The target was ADP-ribosyl-(dinitrogen reductase) hydrolase from Pseudomonadota, possibly a single domain of it.

Target sequence: MVTRHKVSEAEIHEAFASRDGGILEDTRAENRTIPPTLWFIAETFKGRLLKIVFIQDGENTIIKTAYEPNREEIRIYDKYKD

Starting nanobody, numbered sequentially: QVQLQESGGGLVQAGGSLRLSCTVSGRISSDYNMGWFRQAAGKGREFVAAMMSFPNFTYHTDSVKGRFTISKDSAKNTMYLQMNSLKPEDTAVYYCAHRVPGRGTRIRERYDNWGQGTQVTVSS

The two are predicted to dock like this:
């Protein structure tokens, strides 16, 4: 089932603030970017689990997408986050 | 290991302003989160505001949005909380807190280094 709940700017900031794992790079060849696309999974303060995908271009943080991750994405993050 | 020292608390009339400082010393990682929490007498500790070394995002809880601003001076390893339009309900001990992401399972608050606190008292 696909959630239709929009992710607010506040929730994205909360996910960054609560991040407890590392930031991962998307290294798949078809998605490789310059600067690289980065991602992590974290909870909002109310416990909503989010995947945050972004690019860091100098001092500019560009949010590409944010959404509730599926089980496979959570498994991958848990495997590589440390 | 980091050490945190708060300053800038005191007594202020409602409508007034204070700026809290949190000086960070010790082994400072390039990837960290910092925040301000507060605890009123007889109540639990409440999140106020947070920032990260990266990215340059900040968050403020709803009750302080528009009145409080978290910021940093990286050259001085100091975090600030500018508190404007203070209300009696802002009266609390304010704590700064620090954590390094990626250090495994953490307590639900996700911060493992805390200052000793600074009292802010807002009179009517």
């Amino acid at each position: 089932m696909v959630t239709r709940h929009k992710v607010s700017e506040a929730e994205i900031h909360e996910a960054f603030a609560s991040r407890d794992g590392g930031i991962l790079e998307d290294t798949r060849a078809e998605n490789r970017t310059i600067p690289p696309t980065l991602w992590f999974i974290a909870e909002t303060f109310k416990g909503r689990l989010l995947k945050i995908v972004f690019i860091q271009d100098g001092e500019n943080t560009i949010i590409k997408t944010a959404y509730e991750p599926n089980r496979e994405e959570i498994r991958i993050y848990d495997k590589y986050k440390d | 290991q980091v050490q945190l020292q708060e300053s800038g608390g005191g007594l202020v009339q409602a409508g007034g302003s204070l700026r809290l400082s949190c000086t960070v010393s010790g082994r400072i990682s390039s990837d960290y989160n910092m925040g301000w929490f507060r605890q009123a007498a007889g109540k639990g500790r409440e999140f106020v505001a947070a920032m990260m070394s990266f990215p340059n995002f900040t968050y403020h809880t709803d009750s302080v949005k528009g009145r409080f601003t978290i910021s940093k001076d990286s050259a001085k390893n100091t975090m600030y909380l500018q508190m404007n339009s203070l209300k009696p309900e802002d009266t609390a001990v304010y704590y700064c807190a620090h954590r390094v992401p990626g250090r495994g399972t953490r307590i639900r608050e996700r911060y493992d280094n805390w200052g000793q606190g600074t009292q802010v008292t807002v009179s009517s």

All structures and binding effects described here came from computational prediction, not from laboratory measurement.

The first candidate, F57Q/G102S, changed the binder's CDR2 and CDR3. Neither old residue had known contacts, because the starting design, the initial reference, could not be placed reliably on the target. In simulations, the variant was predicted to bind less favorably than the reference. Its position was also uncertain, leaving no structural explanation.

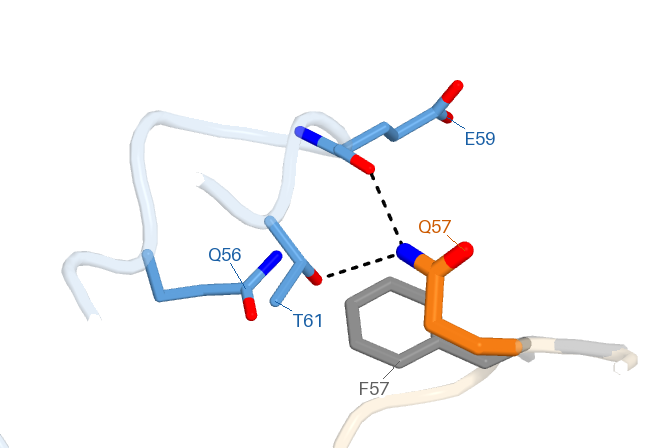
F57Q near target Gln56, Glu59 and Thr61, with the old binder laid onto the new pose, the old side chain gray, the new one orange and target residues blue. Dashes in these pictures mark polar contacts in a single prediction; the text goes by what most predictions agree on, which may be fewer bonds.

T58N/G104V altered the same two loops, again at residues with no established partners. Carrying these mutations, the binder was predicted to attach less firmly. It still lacked a dependable pose, so the cause remained unclear.

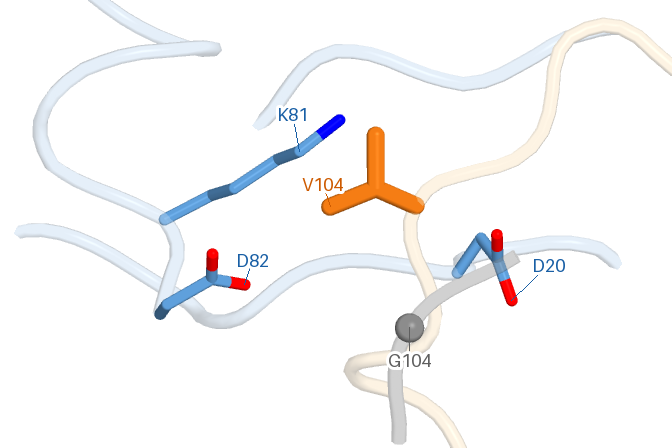
G104V with target Asp20, Lys81 and Asp82.

P55V/E109F replaced a CDR2 proline and a CDR3 glutamate, whose contacts were likewise unknown. The predicted affinity improved, and this candidate became the reference. A credible complex emerged, with Val55 against target Phe16 and Thr61, and Phe109 against the target's loop residue Phe45. Covering two aromatic side chains with nonpolar ones probably helped, though neither mutation was tested alone.

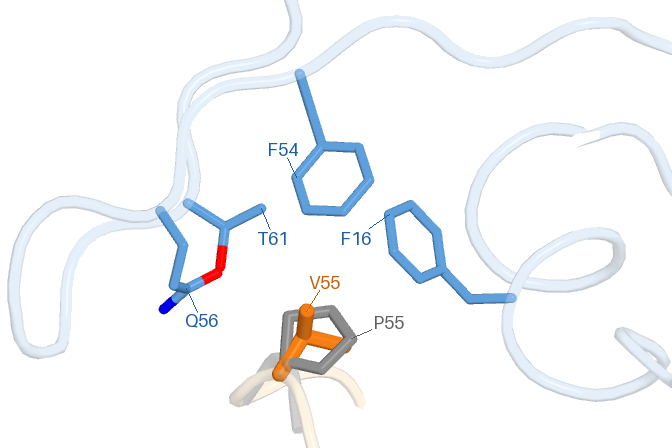
P55V with target Phe16, Phe54, Gln56 and Thr61.

Next came F54L/R99L. The binder's Phe54, in CDR2, had rested on target Ile23, Leu38 and Phe54. Arg99, in CDR3, had formed a salt bridge with target Asp20 and hydrogen bonds to the backbone of Ala17 and Arg19. The model indicated a much weaker interface, with no reliable pose. Arg99 was the likelier loss, since leucine can preserve nonpolar packing but supplies neither charge nor side-chain hydrogen bonds.

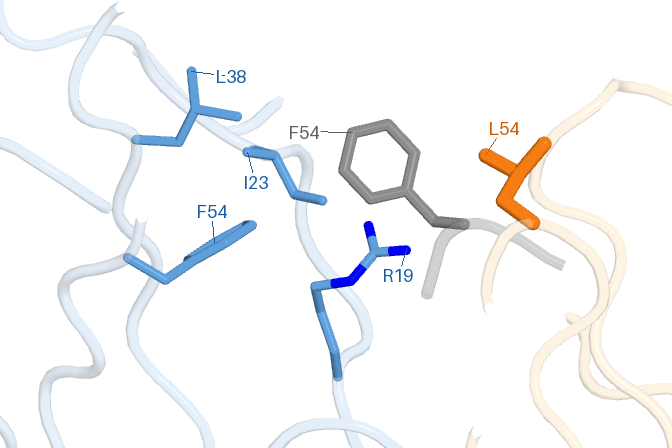
F54L with target Arg19, Ile23, Leu38 and Phe54, the variant laid onto the earlier design's pose.

G102Y/T105N changed two CDR3 residues beside target Asp20: Gly102 had hydrogen-bonded to it through its backbone, and Thr105 had grazed it. The variant was computed to bind far less favorably than the reference and could not be placed with confidence. A tyrosine ring may have obstructed the close backbone approach that glycine allowed.

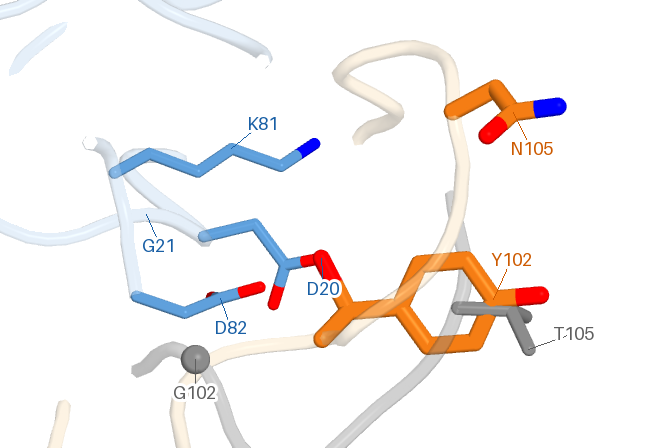
G102Y/T105N with target Asp20, Gly21, Lys81 and Asp82.

G102Y/R106N paired the same substitution of the glycine on target Asp20 with a change at CDR3's Arg106, which had no consistent partner. This binder was expected to attach much less firmly, and its pose was again unresolved. Two similar results with different companion mutations cast suspicion on Tyr102.

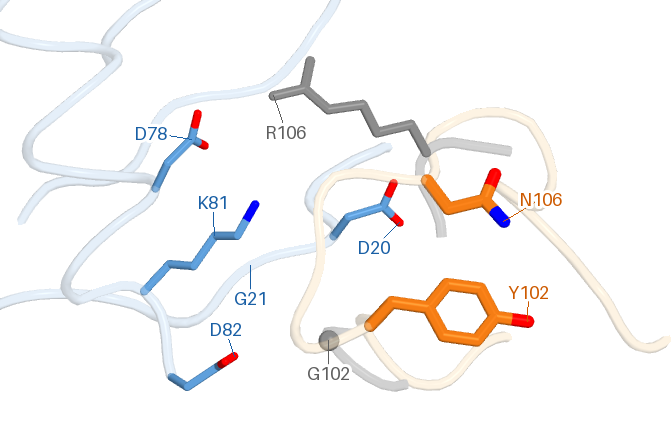
G102Y/R106N with target Asp20, Gly21, Asp78, Lys81 and Asp82.

G104A/F109Y added a methyl group at Gly104, which had no lasting target contact, and a hydroxyl to Phe109, which had lain against target Phe45. The computed affinity declined, and no trustworthy pose remained. The hydroxyl may have suited that nonpolar contact poorly, or alanine may have restricted CDR3.

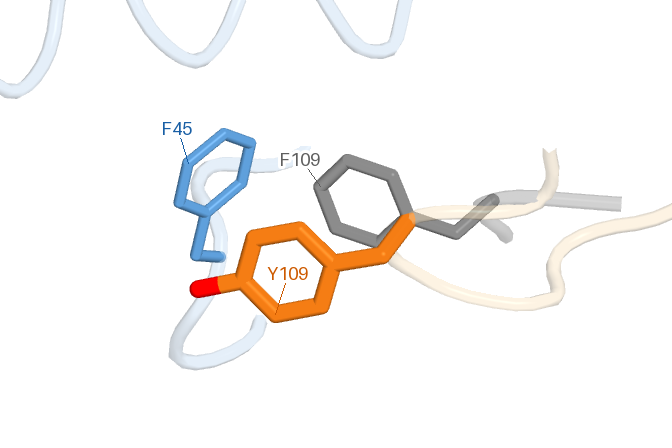
F109Y with target Phe45.

D31E/F109W lengthened CDR1's Asp31, the salt-bridge partner of target Arg19, and enlarged the ring that met target Phe45. According to the model, the interface weakened sharply and lost its defined arrangement. Both mutations conserved chemical character, suggesting that reach or size mattered at one or both sites.

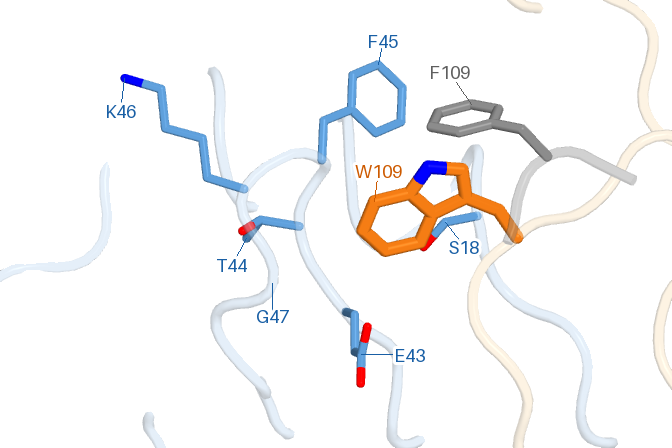
F109W with target Ser18, Glu43, Thr44, Phe45, Lys46 and Gly47.

D31E/F57T combined that longer acid at the Arg19 salt bridge with replacement of Phe57, which had covered target His13, Phe16, Thr61 and Ile63. In simulations, the variant was predicted to bind far less favorably, without a settled pose. Threonine was perhaps too small and polar for this patch, although Glu31, common to two large setbacks, was also suspect.

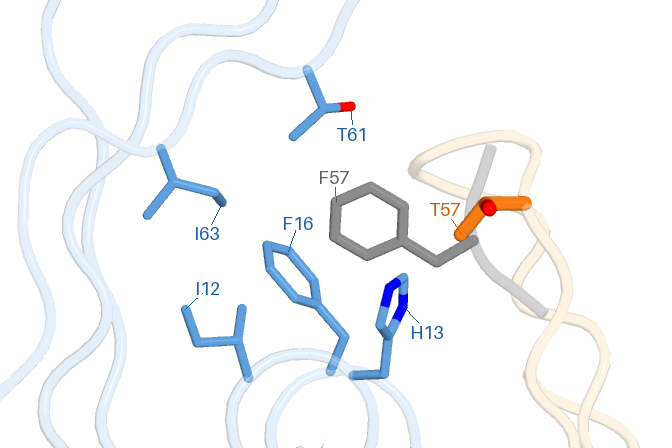
F57T with target Ile12, His13, Phe16, Thr61 and Ile63.

F54M/Y59G removed two CDR2 rings. The binder's Phe54 had contacted target Ile23, Leu38 and Phe54, while Tyr59 had hydrogen-bonded to Glu14 and leaned on Glu14 and Phe45. The binder was predicted to attach about as firmly as the reference, which was retained. Met54 only brushed target Arg19, Ile23 and Gln56, and Gly59 brushed His13. Binder Met52, Val55 and Arg108 lost contacts with Ala17, Phe16 and Glu43, respectively. New hydrogen bonds from binder Asn33 to target Phe16 and Arg19 may have compensated.

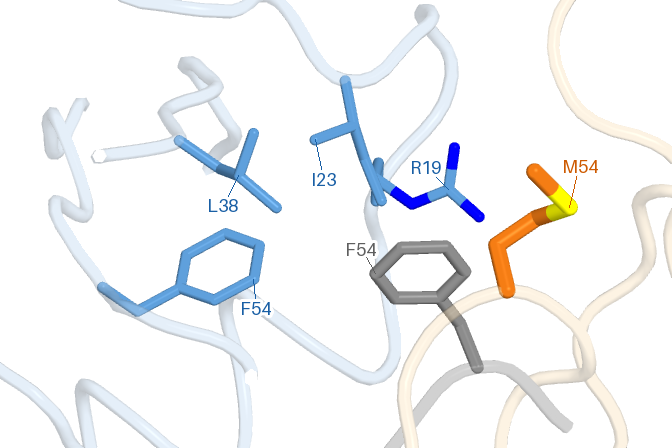
F54M with target Arg19, Ile23, Leu38 and Phe54.

I28L/F57I changed CDR1's Ile28, which had no regular target contact, and the Phe57 ring lying over target His13, Phe16, Thr61 and Ile63. The predicted affinity improved greatly, making this the new reference. Leu28 remained outside the interface, and Ile57 kept the ring's partners except Ile63. The binder's Phe54 left target Leu38 and Phe54, but the backbones of binder residues 54 and 56 gained hydrogen bonds to Gln56 and Thr61, respectively. A more compact hydrophobic side chain plausibly let CDR2 settle against these strand residues, though an indirect contribution from Leu28 could not be excluded.

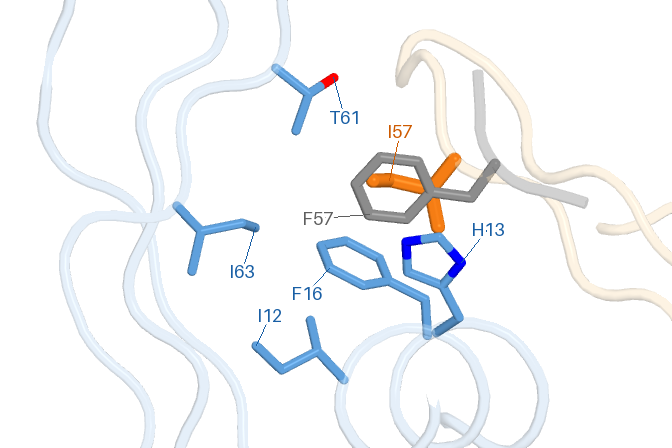
F57I with target Ile12, His13, Phe16, Thr61 and Ile63.

R108L/F109W altered CDR3's Arg108, which had a salt bridge with target Glu43, and its neighbor on target Phe45. The modelled interface weakened. Leu108 met Ser18 and Phe45, Trp109 stayed on Phe45, binder Phe54 regained target Phe54, and the Thr105 backbone bonded to Asp20. These additions apparently did not offset the lost charge, the bulkier ring, or both.

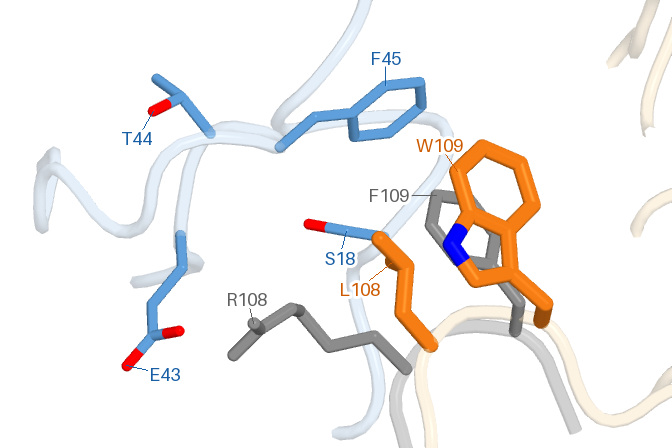
R108L/F109W with target Ser18, Glu43, Thr44 and Phe45.

V55Q/I57Q introduced amides where Val55 had touched target Phe16, Phe54 and Thr61, and Ile57 had touched His13, Phe16 and Thr61. The simulated complex was far less favorable than the reference, and its geometry was uncertain. Burying polar groups against the Phe16 ring probably cost hydration without offering enough in return.

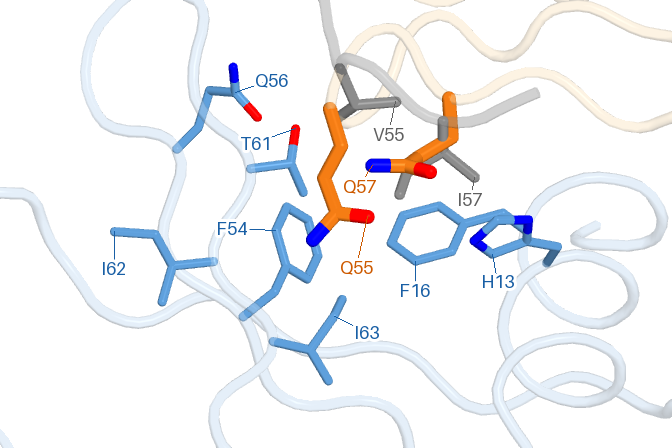
V55Q/I57Q with target His13, Phe16, Phe54, Gln56, Thr61, Ile62 and Ile63, the variant laid onto the earlier design's pose.

M52I/R106W replaced CDR2's Met52, which had sat on target Phe16 and Ala17, and Arg106, now in slight contact with Asp20. With these mutations, the binder was expected to hold much less firmly, and no convincing pose was found. Branched isoleucine may have fitted the helix less well than flexible methionine, or tryptophan may have disturbed CDR3.

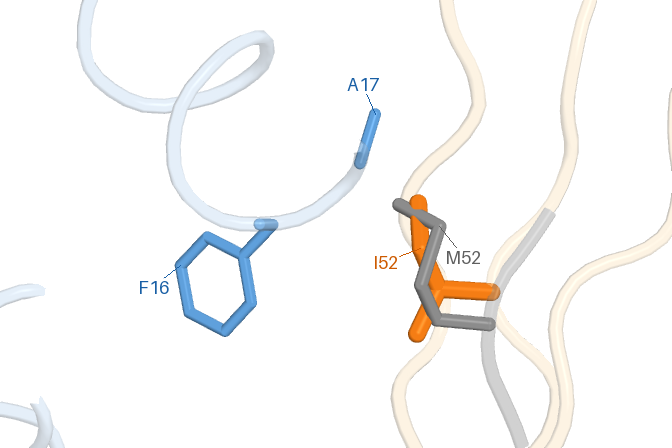
M52I with target Phe16 and Ala17.

V55Q/Y59I changed the valine on target Phe16, Phe54 and Thr61 and the tyrosine on Glu14, Ala17 and Phe45. The computed affinity fell steeply. The pose survived, but Gln55 lost target Phe54 and Ile59 lost Ala17. Since removing Tyr59 had been tolerated in another combination, the polar residue at 55 seemed the likelier cause.

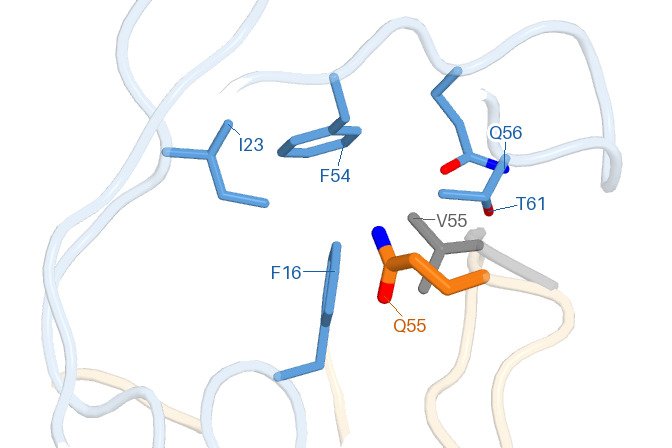
V55Q with target Phe16, Ile23, Phe54, Gln56 and Thr61.

I57H/Y59H put histidines in place of Ile57, on target His13, Phe16 and Thr61, and Tyr59, on Glu14, Ala17 and Phe45. The model reported a much weaker interface and could not position the binder reliably. This was consistent with a nonpolar preference at 57, where every polar substitution had accompanied a decline, although His59 may have contributed.

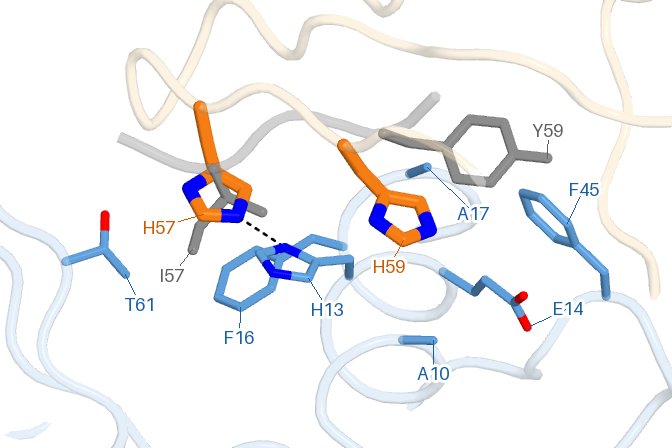
I57H/Y59H with target Ala10, His13, Glu14, Phe16, Ala17, Phe45 and Thr61.

N33I/F54L replaced CDR1's Asn33, hydrogen-bonded to the backbone of target Ala17, and the binder's Phe54, which had touched Ile23 and made a backbone hydrogen bond to Gln56. In simulations, this candidate was predicted to bind more favorably, and it became the reference. Ile33 lightly touched target Phe16, Ala17 and Arg19, and Leu54 kept Ile23. With both hydrogen bonds gone, the contacts did not readily explain the gain. Tolerance of Leu54 here did strengthen the case against R99L in the earlier pairing.

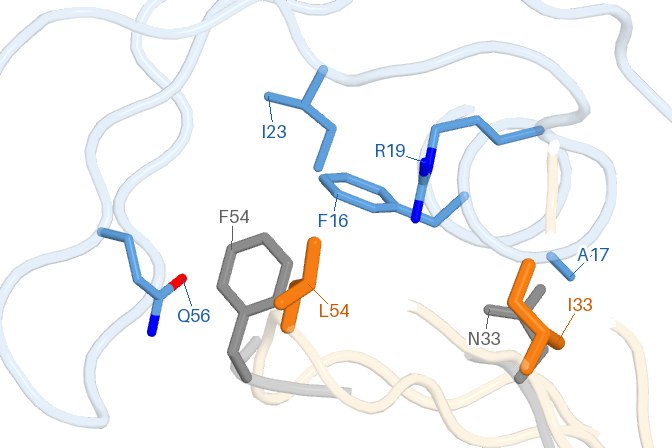
N33I/F54L with target Phe16, Ala17, Arg19, Ile23 and Gln56.

V55P/G104R restored proline where Val55 had contacted target Phe16, Phe54, Gln56 and Thr61, and replaced Gly104, which had skimmed Asp20. The binder was predicted to attach far less firmly. Pro55 kept those partners except Gln56, Arg104 found no stable partner, and binder Tyr59 gained target His13. Such modest contact changes suggested a conformational cost, from proline constraining CDR2 or from CDR3 losing a flexible glycine.

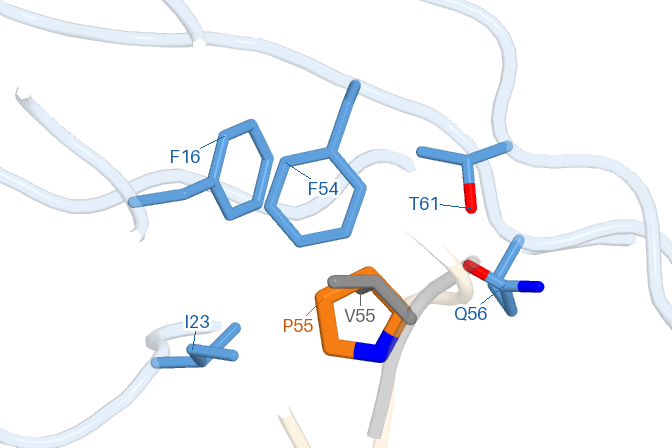
V55P with target Phe16, Ile23, Phe54, Gln56 and Thr61.

The best design overall carried I28L/N33I/F54L/P55V/F57I/E109F. It had a confidently modelled interface and was predicted to bind far better than the starting nanobody.

Final sequence: QVQLQESGGGLVQAGGSLRLSCTVSGRLSSDYIMGWFRQAAGKGREFVAAMMSLVNITYHTDSVKGRFTISKDSAKNTMYLQMNSLKPEDTAVYYCAHRVPGRGTRIRFRYDNWGQGTQVTVSS

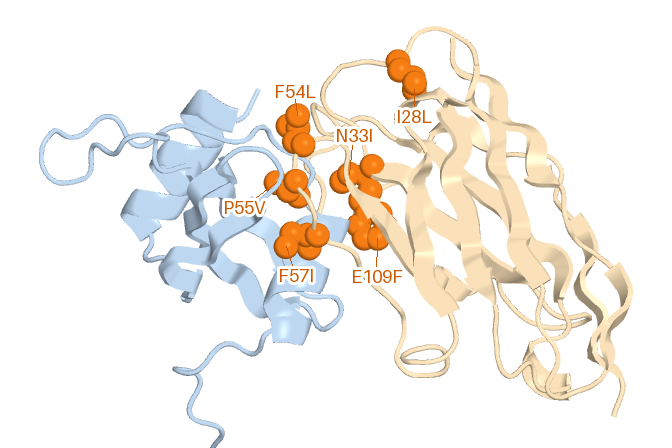
The whole final complex, with the target pale blue, the binder pale orange and side chains that differ from the start as orange spheres.

The predictions favored nonpolar coverage of the target's helix at Phe16 and Ala17 and of the neighboring strand residues. The binder supplied this through Met52 and compact aliphatic side chains at 55 and 57, with Leu54 on Ile23 and backbone hydrogen bonds from Asn56 and Thr58 to Thr61 and His13. Target Phe45 formed another nonpolar site, met by Phe109, Tyr59 and framework Phe47, while Arg108 ended up bonded to its backbone rather than to Glu43.

The target's loop at Arg19 and Asp20 called for complementary charges and a close backbone approach. Binder Asp31 paired with Arg19, Arg99 paired with Asp20, Pro101 lay against both, and the backbones of Gly102 and Thr105 bonded to Asp20.

Because mutations came in pairs, individual preferences remained inferences. On that footing, the predictions favored keeping Asp31, Met52, Arg99 and the glycines at 102 and 104, and avoiding polar residues at 55 and 57, proline at 55, and rings larger than phenylalanine's at 109.